The target is a lipocalin-like domain-containing protein from Cytophagales.

Target sequence: MKKTVLYLSIALALVFAQACNKGNNDPGPQGSTTNPTLLKTWKASAVLEGNLDITSEFSNYRITFSESGSNKTFILVDRQGVSTTGTWSISTDETKITLDVTGGATISLAGVSIGTNQLKYTADEVGKTGQVTLSFTLVPA

Starting minibinder sequence: DFEKELLKIIKEAYIEFFYELYDEMLEELKNKPKLLKSFKKSFNSLISKLKKTDDAKKFKMYIQQINQLINKTDRQQ

Backbone model:
């Protein structure tokens, strides 16, 4: 691995740490059962790359959380309008959601905050410059 | 002082990294002349500002702006 790539990986981590991606304490119920507020279709209200507002690139973005019995399913429509489906799970403190794509990879949503009219989380993308953390603020669709 | 010398070392590493990405982007954009022209103009303006700044706040800002330019341009191709 090139020395330059190693140094930049360390420096990028320090820069993103200053973005203050806090694990938010859930303002709704913290319990062993699924917060019913989550179980809906959400659309992007704001998407930030660091301090940069890139919301306009996410007009197609939707995520739907569903639960039927023990089955926790999601539908994610990405910024390009491509649908992905699978199962979801949530941490006990409701600060982390894991999306297990059917036949595919795992997507991690961090800093999750579930409110009556607002869902917040961060998710990582791989961009040309390396890993990019995006901050999502979603509202009911 | 030590902080300024550290900034200089980090700056040189970022400049080398960004020019490597710039060369890759030029090759990828060779068949999209309008996007290529716009990218070169914006990149050269920002990299010049990055090279000249001695201020840590501005340094971080220009890095973020170059990151954004590269990633936005990559999404447009």
């Amino acid at each position: 691995m090139k020395k330059t790539v190693l140094y930049l990986s360390i420096a990028l981590a320090l820069v993103f740490a200053q973005a203050c991606n806090k694990g938010n304490n859930d303002p709704g119920p913290q319990g062993s059962t699924t917060n019913p507020t989550l179980l809906k279709t959400w659309k992007a209200s704001a998407v930030l790359e660091g301090n940069l507002d890139i919301t306009s690139e996410f007009s197609n973005y939707r995520i739907t959380f569903s639960e039927s019995g023990s089955n926790k399913t999601f539908i994610l429509v990405d910024r390009q309008g491509v649908s992905t489906t699978g199962t979801w799970s949530i941490s006990t403190d409701e600060t982390k959601i894991t999306l297990d794509v059917t036949g595919g990879a795992t997507i991690s949503l961090a800093g999750v905050s579930i409110g009556t009219n607002q869902l917040k989380y961060t998710a990582d993308e791989v961009g040309k410059t390396g890993q990019v953390t995006l901050s999502f603020t979603l509202v009911p669709a | 002082d030590f902080e300024k010398e550290l900034l200089k070392i980090i700056k040189e590493a970022y400049i080398e990294f960004f020019y490597e990405l710039y060369d890759e982007m030029l090759e990828e954009l060779k068949n999209k002349p309008k996007l290529l022209k716009s990218f070169k103009k914006s990149f050269n303006s920002l990299i010049s500002k990055l090279k000249k700044t001695d201020d840590a706040k501005k340094f971080k800002m220009y890095i973020q702006q170059i990151n954004q330019l590269i990633n936005k341009t990559d999404r447009q191709q």

All structures and binding outcomes here are computed by a model rather than measured.

## Candidate 1

In the binder's third helix, Q68 rests against target L52 and D74 against target K128. What does Q68H+D74E do?

Result: Computed binding goes up sharply, and this candidate becomes the template, the design that further changes build on. H68 hydrogen-bonds to target E49 and E57 and lies against E49, L52 and I54, while E74 only grazes K128. The binder shifts, bringing its N71 against target G127 and T129 and its E24 against K128, and drawing its E16 away from target T4. Histidine probably suits this mixed patch by offering both polar nitrogens and a flat ring, though neither change is tested alone.

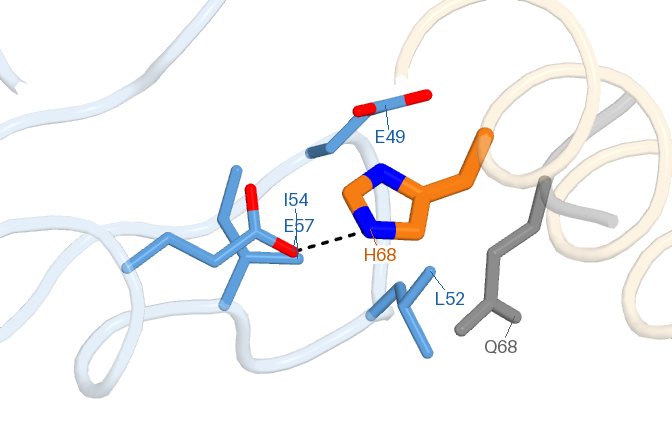
Q68H beside target E49, L52, I54 and E57, with the old side chain gray, the new one orange and the target's residues blue. Each close-up shows one of several predicted models, with close polar atoms joined by dashes; the text follows the consensus of the predictions, so the two can differ.

## Candidate 2

Binder E24, in the first helix, forms salt bridges with target K3 and K128. H68 holds its patch around target E49, and E74 brushes K128. How does E24D+H68K+E74Q fare?

Result: The candidate is far less likely to bind, by the model, which cannot place it with confidence. The template stays. Lysine might seem a match for the target's glutamates, but it may be unable to replace the ring's fit. The other changes could also contribute.

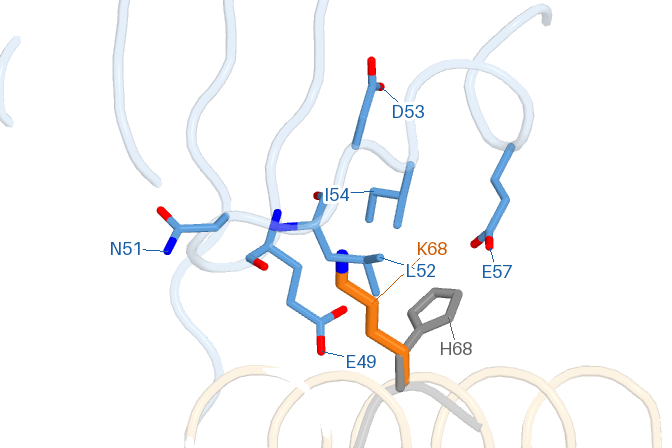
H68K laid onto the earlier pose, with target E49, N51, L52, D53, I54 and E57.

## Candidate 3

Binder K52 in the second helix and K57 in the third make no lasting contact with the target. Does reversing their charges with K52E+K57E matter?

Result: Computed binding stays about level, and the template is kept. Neither glutamate engages the target, so charge at these positions seems to count for little.

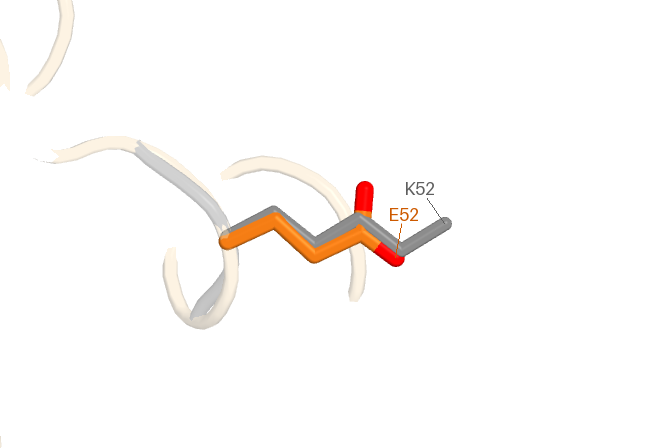
K52E, with the old binder laid onto the new pose and no target residue near enough to draw.

## Candidate 4

Binder E24 pairs with target K3 and K128, whereas L36 in the second helix and F59 in the third have no steady partner on the target. What follows from E24D+L36K+F59M?

Result: This candidate is more likely to bind, by the model, and becomes the template, retaining H68 and E74. The shorter D24 gives up the salt bridges and only skims K128, while K36 and M59 stay off the target. Binder E74 gains a hydrogen bond to the K128 backbone. That bond may help, but no single change can be credited. The salt bridges at position 24 appear dispensable.

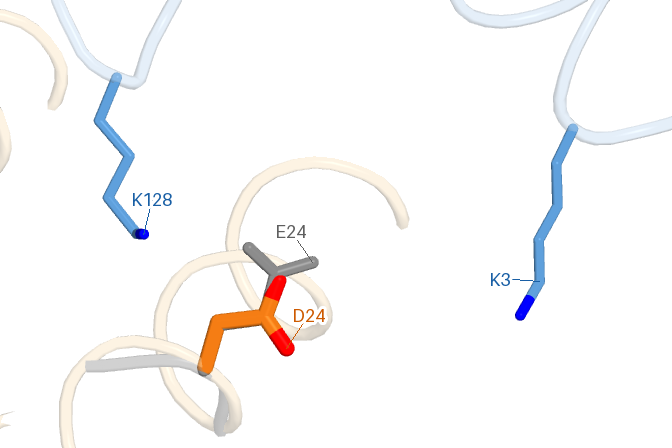
E24D with target K3 and K128.

## Candidate 5

In the binder's third helix, K57 is clear of the target and Q65 lightly touches target L52. What is the effect of K57E+Q65M?

Result: There is little movement in computed binding, so the template stands. Binder E57 finds no partner, while M65 settles against L52. Methionine is a natural neighbor for leucine, but this contact seems to add little.

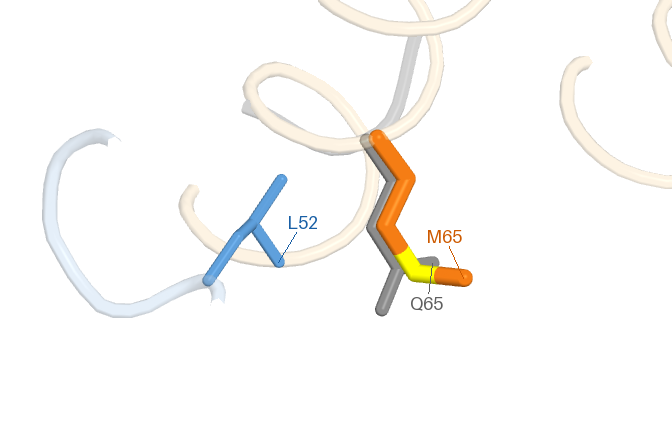
Q65M with target L52.

## Candidate 6

Binder F17 in the first helix and N67 in the third both lean on target T129. What happens with F17K+N67D?

Result: Computed binding goes down steeply, and the changes are dropped. D67 still meets T129, but K17 does not. Binder L21 also loses T129, and binder R75 loses its salt bridge to target E125. Placing charges around the threonine, one of them in place of an aromatic ring, plausibly loosens the packing there.

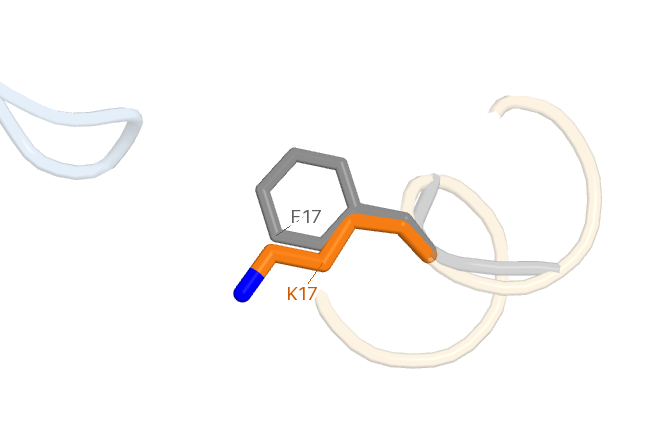
F17K, with the old binder laid onto the new pose and no target residue within drawing range.

## Candidate 7

Binder Y14 and E20, in the first helix, have no steady target contact, while H68 hydrogen-bonds to target E49 and E57. Where does Y14Q+E20Y+H68Q lead?

Result: By the model, binding is much less likely, and no reliable pose emerges. The template is unchanged. Losing the histidine is the likeliest cause, since only that change removes a target contact, although the others could disturb the binder's fold.

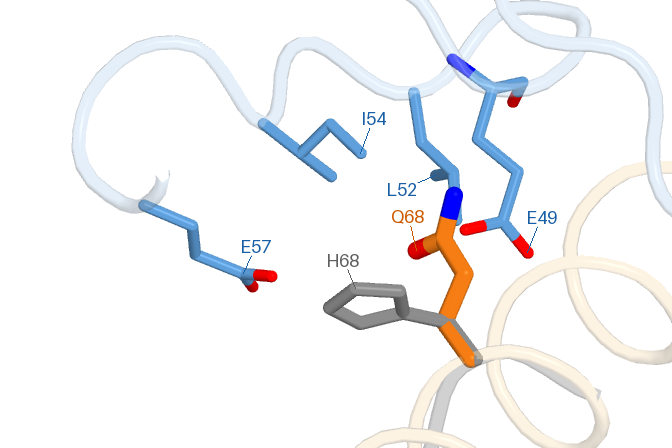
H68Q laid onto the earlier pose, with target E49, L52, I54 and E57.

## Candidate 8

Neither binder F18 in the first helix nor K37 in the second holds on to the target. Does F18Y+K37E make a difference?

Result: The candidate is about as likely to bind as the template, by the model, and is not adopted. Y18 and E37 also stay off the target, which probably explains why the added hydroxyl and reversed charge are tolerated.

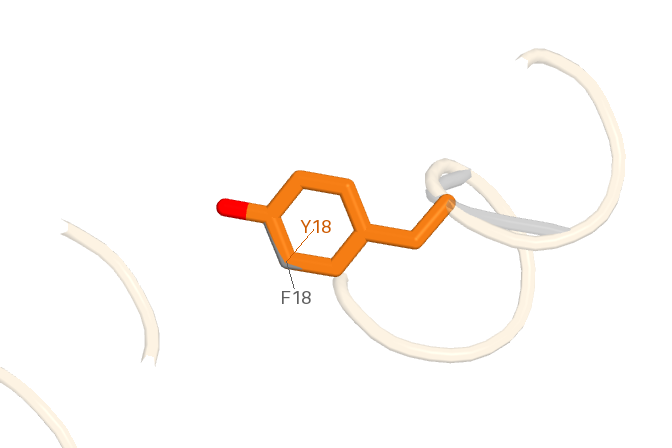
F18Y, with the old binder laid onto the new pose and no target residue close enough to show.

## Candidate 9

Like F18, binder S45 in the second helix lacks a steady target contact. What about F18Y+S45A?

Result: Computed binding is essentially unchanged, and the template remains. The pose moves, yet neither new residue engages the target. Alanine generally favors a helix more than serine does, but no benefit shows here.

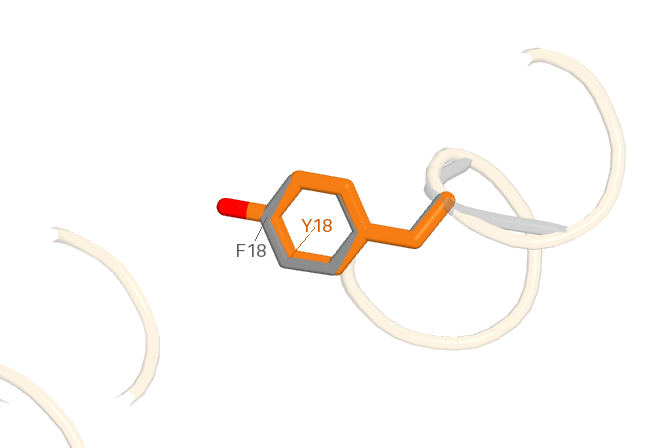
F18Y, with the old binder laid onto the new pose and no target residue nearby to draw.

## Candidate 10

Near the end of the binder's third helix, R75 forms salt bridges with target E57 and E125 while lying against the like-charged R79. Binder E74 bonds to the target's K128 backbone, and E20 has no steady partner. How does E20D+E74D+R75D compare?

Result: Down goes computed binding, and the template is retained. D75 pairs with R79 but gives up both glutamates. D74 still touches K128 without the backbone bond, and D20 grazes target T4. Relieving the repulsion from R79 apparently does not repay the lost interactions.

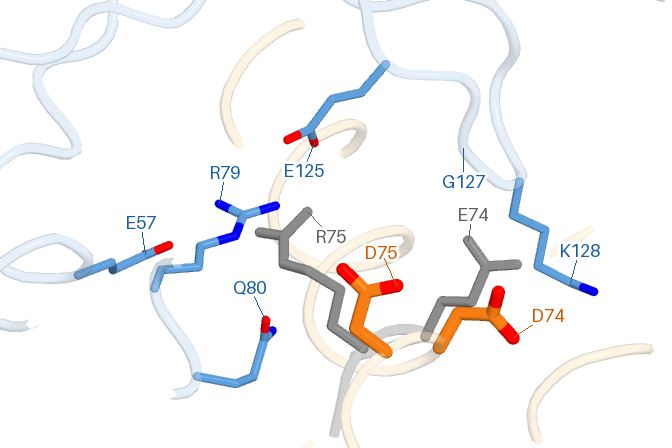
R75D and E74D with target E57, R79, Q80, E125, G127 and K128.

## Candidate 11

Binder Y14 and S45 sit off the interface, and H68 lies against target E49, L52 and I54. What comes of Y14F+S45A+H68Q?

Result: The model finds this candidate far less likely to bind and gives it no dependable pose, so it is set aside. Y14F is conservative and S45A was tolerated earlier, which points toward H68Q. Glutamine can form hydrogen bonds but lacks the ring that may anchor this patch.

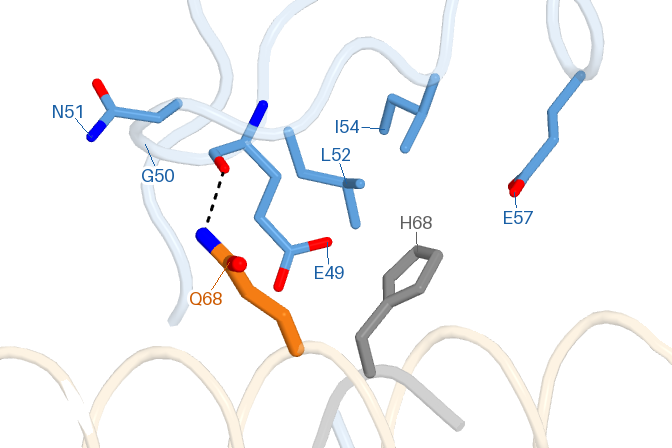
H68Q with target E49, G50, N51, L52, I54 and E57.

## Candidate 12

Binder D24 only skims target K128, and N67 rests on target T129. What does the model make of D24N+N67H?

Result: Computed binding goes down a long way, leaving the template in place. N24 still skims K128. H67 keeps the T129 contact and adds a hydrogen bond to it, but binder F17 loses its hold on that threonine. The larger histidine may crowd the phenylalanine out, and removing a negative charge near K128 may also cost something.

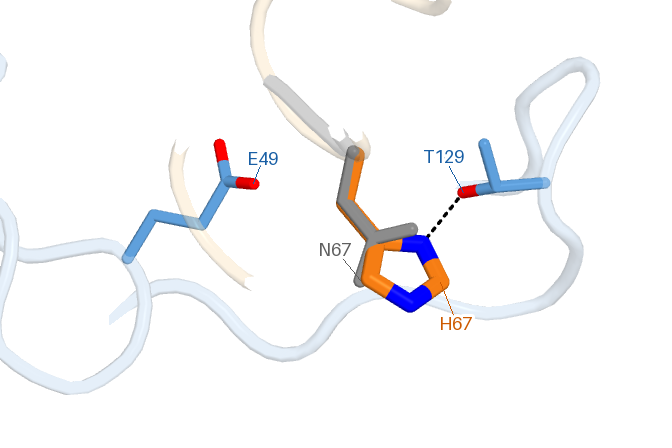
N67H, with the old binder laid onto the new pose, beside target E49 and T129.

## Candidate 13

Binder S45 has no target partner, and Q65 just brushes target L52. What happens when they change together in S45A+Q65M?

Result: Computed binding holds roughly steady, and the template carries on. A45 stays off the target and M65 again lies against L52, reinforcing the impression that extra nonpolar contact here earns little.

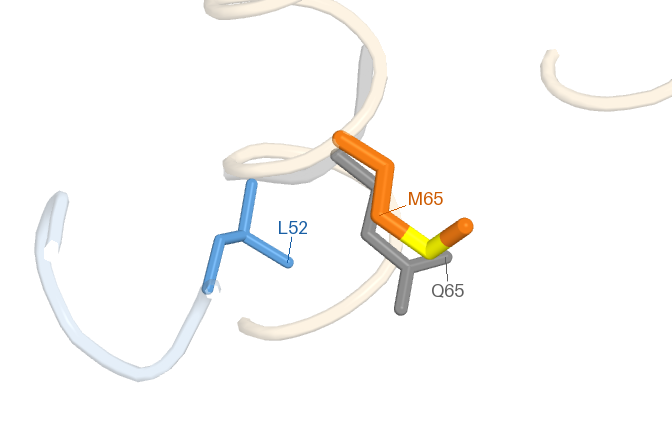
Q65M next to target L52.

## Candidate 14

Binder N71, in the third helix, sits against target G127 and T129, hydrogen-bonding to the backbone of K128 and T129 and to the T129 side chain. Binder F17 also touches T129. How does F17N+N71Q turn out?

Result: Binding becomes far less likely, by the model, and the pose is uncertain. Neither change is kept. Glutamine has the same amide as asparagine but is a carbon longer, which could misalign the bonds to the loop. Losing the F17 ring may matter just as much.

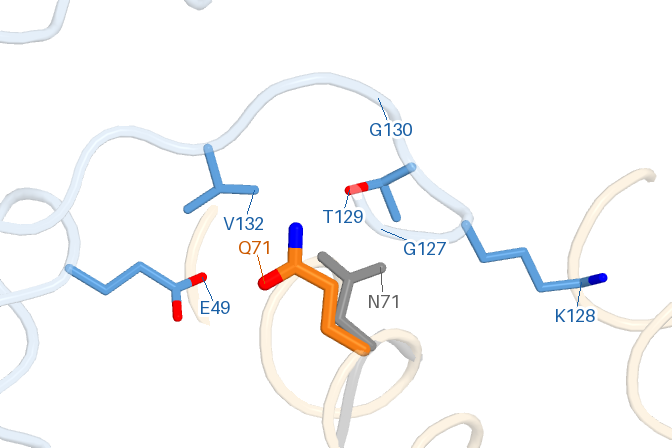
N71Q laid onto the earlier pose, with target E49, G127, K128, T129, G130 and V132.

## Candidate 15

In the binder's first helix, A13 makes no steady target contact and F17 leans on target T129. What is the outcome of A13L+F17L?

Result: Computed binding falls heavily, so the template stays. The pose shifts, and neither leucine engages the target. Being nonpolar may not suffice at position 17, where phenylalanine's reach seems to matter, though added bulk at position 13 could share the blame.

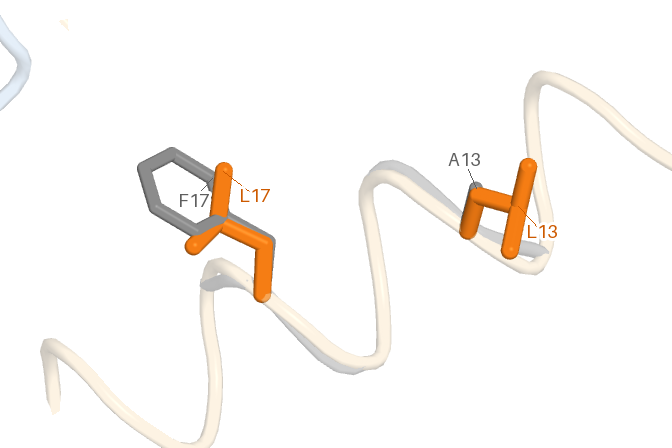
F17L and A13L, with the old binder laid onto the new pose and no target residue close enough to draw.

## Candidate 16

Binder Q64, in the third helix, lightly touches the target loop from E49 to L52, and H68 bonds to target E49 and E57. What does Q64E+H68Q bring?

Result: This candidate is much less likely to bind, by the model, and cannot be confidently positioned. It is discarded. As in the earlier replacements of H68, losing the ring is a plausible cause, and E64 may also be repelled by target E49.

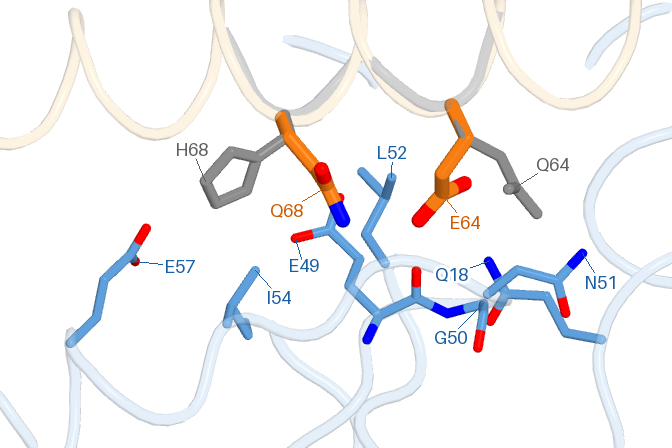
H68Q and Q64E laid onto the earlier pose, with target Q18, E49, G50, N51, L52, I54 and E57.

## Candidate 17

Binder L21, in the first helix, lies against target K128 and T129, while A13 has no steady partner. How does A13V+L21H do?

Result: Computed binding goes down markedly, and the template is kept. V13 stays off the target, and H21 touches the same residues as leucine did. However, binder M25 loses K128, and binder N67 and N71 no longer sit snugly on T129, although N67 gains a hydrogen bond to it. The polar ring may upset the packing around this loop, and V13 may contribute too.

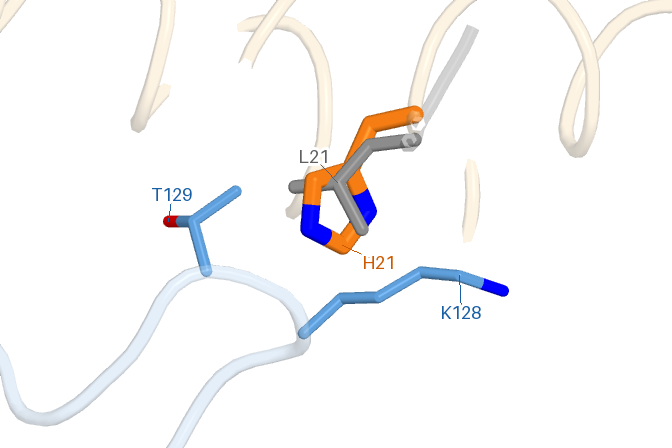
L21H with target K128 and T129.

## What the predictions favor

The best design is candidate 4, carrying E24D+L36K+F59M+Q68H+D74E. It has a confidently predicted interface and is far more likely to bind than the starting design, by the model.

Final sequence: DFEKELLKIIKEAYIEFFYELYDDMLEELKNKPKLKKSFKKSFNSLISKLKKTDDAKKMKMYIQQINHLINKTERQQ

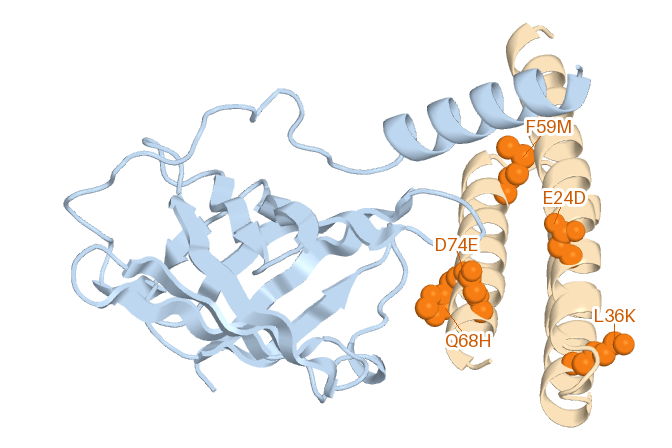
The final complex, with the target pale blue, the binder pale orange and the side chains that differ from the start as orange spheres.

The predictions favor a binder that closely surrounds the target's loop at K128 and T129. On the binder, that means an aromatic F17, nonpolar L21, M25 and I70, a compact neutral N67, and the short amide of N71 for backbone hydrogen bonds. Acidic E28 pairs with K128, and E74 reaches its backbone.

At the neighboring patch, the model favors histidine at binder position 68, bonding to target E49 and E57 while lying against L52 and I54. It also favors the positive R75, which pairs with target E57 and E125 despite the nearby R79.

Changes to avoid are replacing H68 or F17, lengthening N71, making position 21 polar, adding charge or bulk at 67, and reversing the charge at 75, though each was tried only alongside other changes. The substitutions tried at binder positions 18, 37, 45, 52, 57 and 65 leave computed binding about where it was.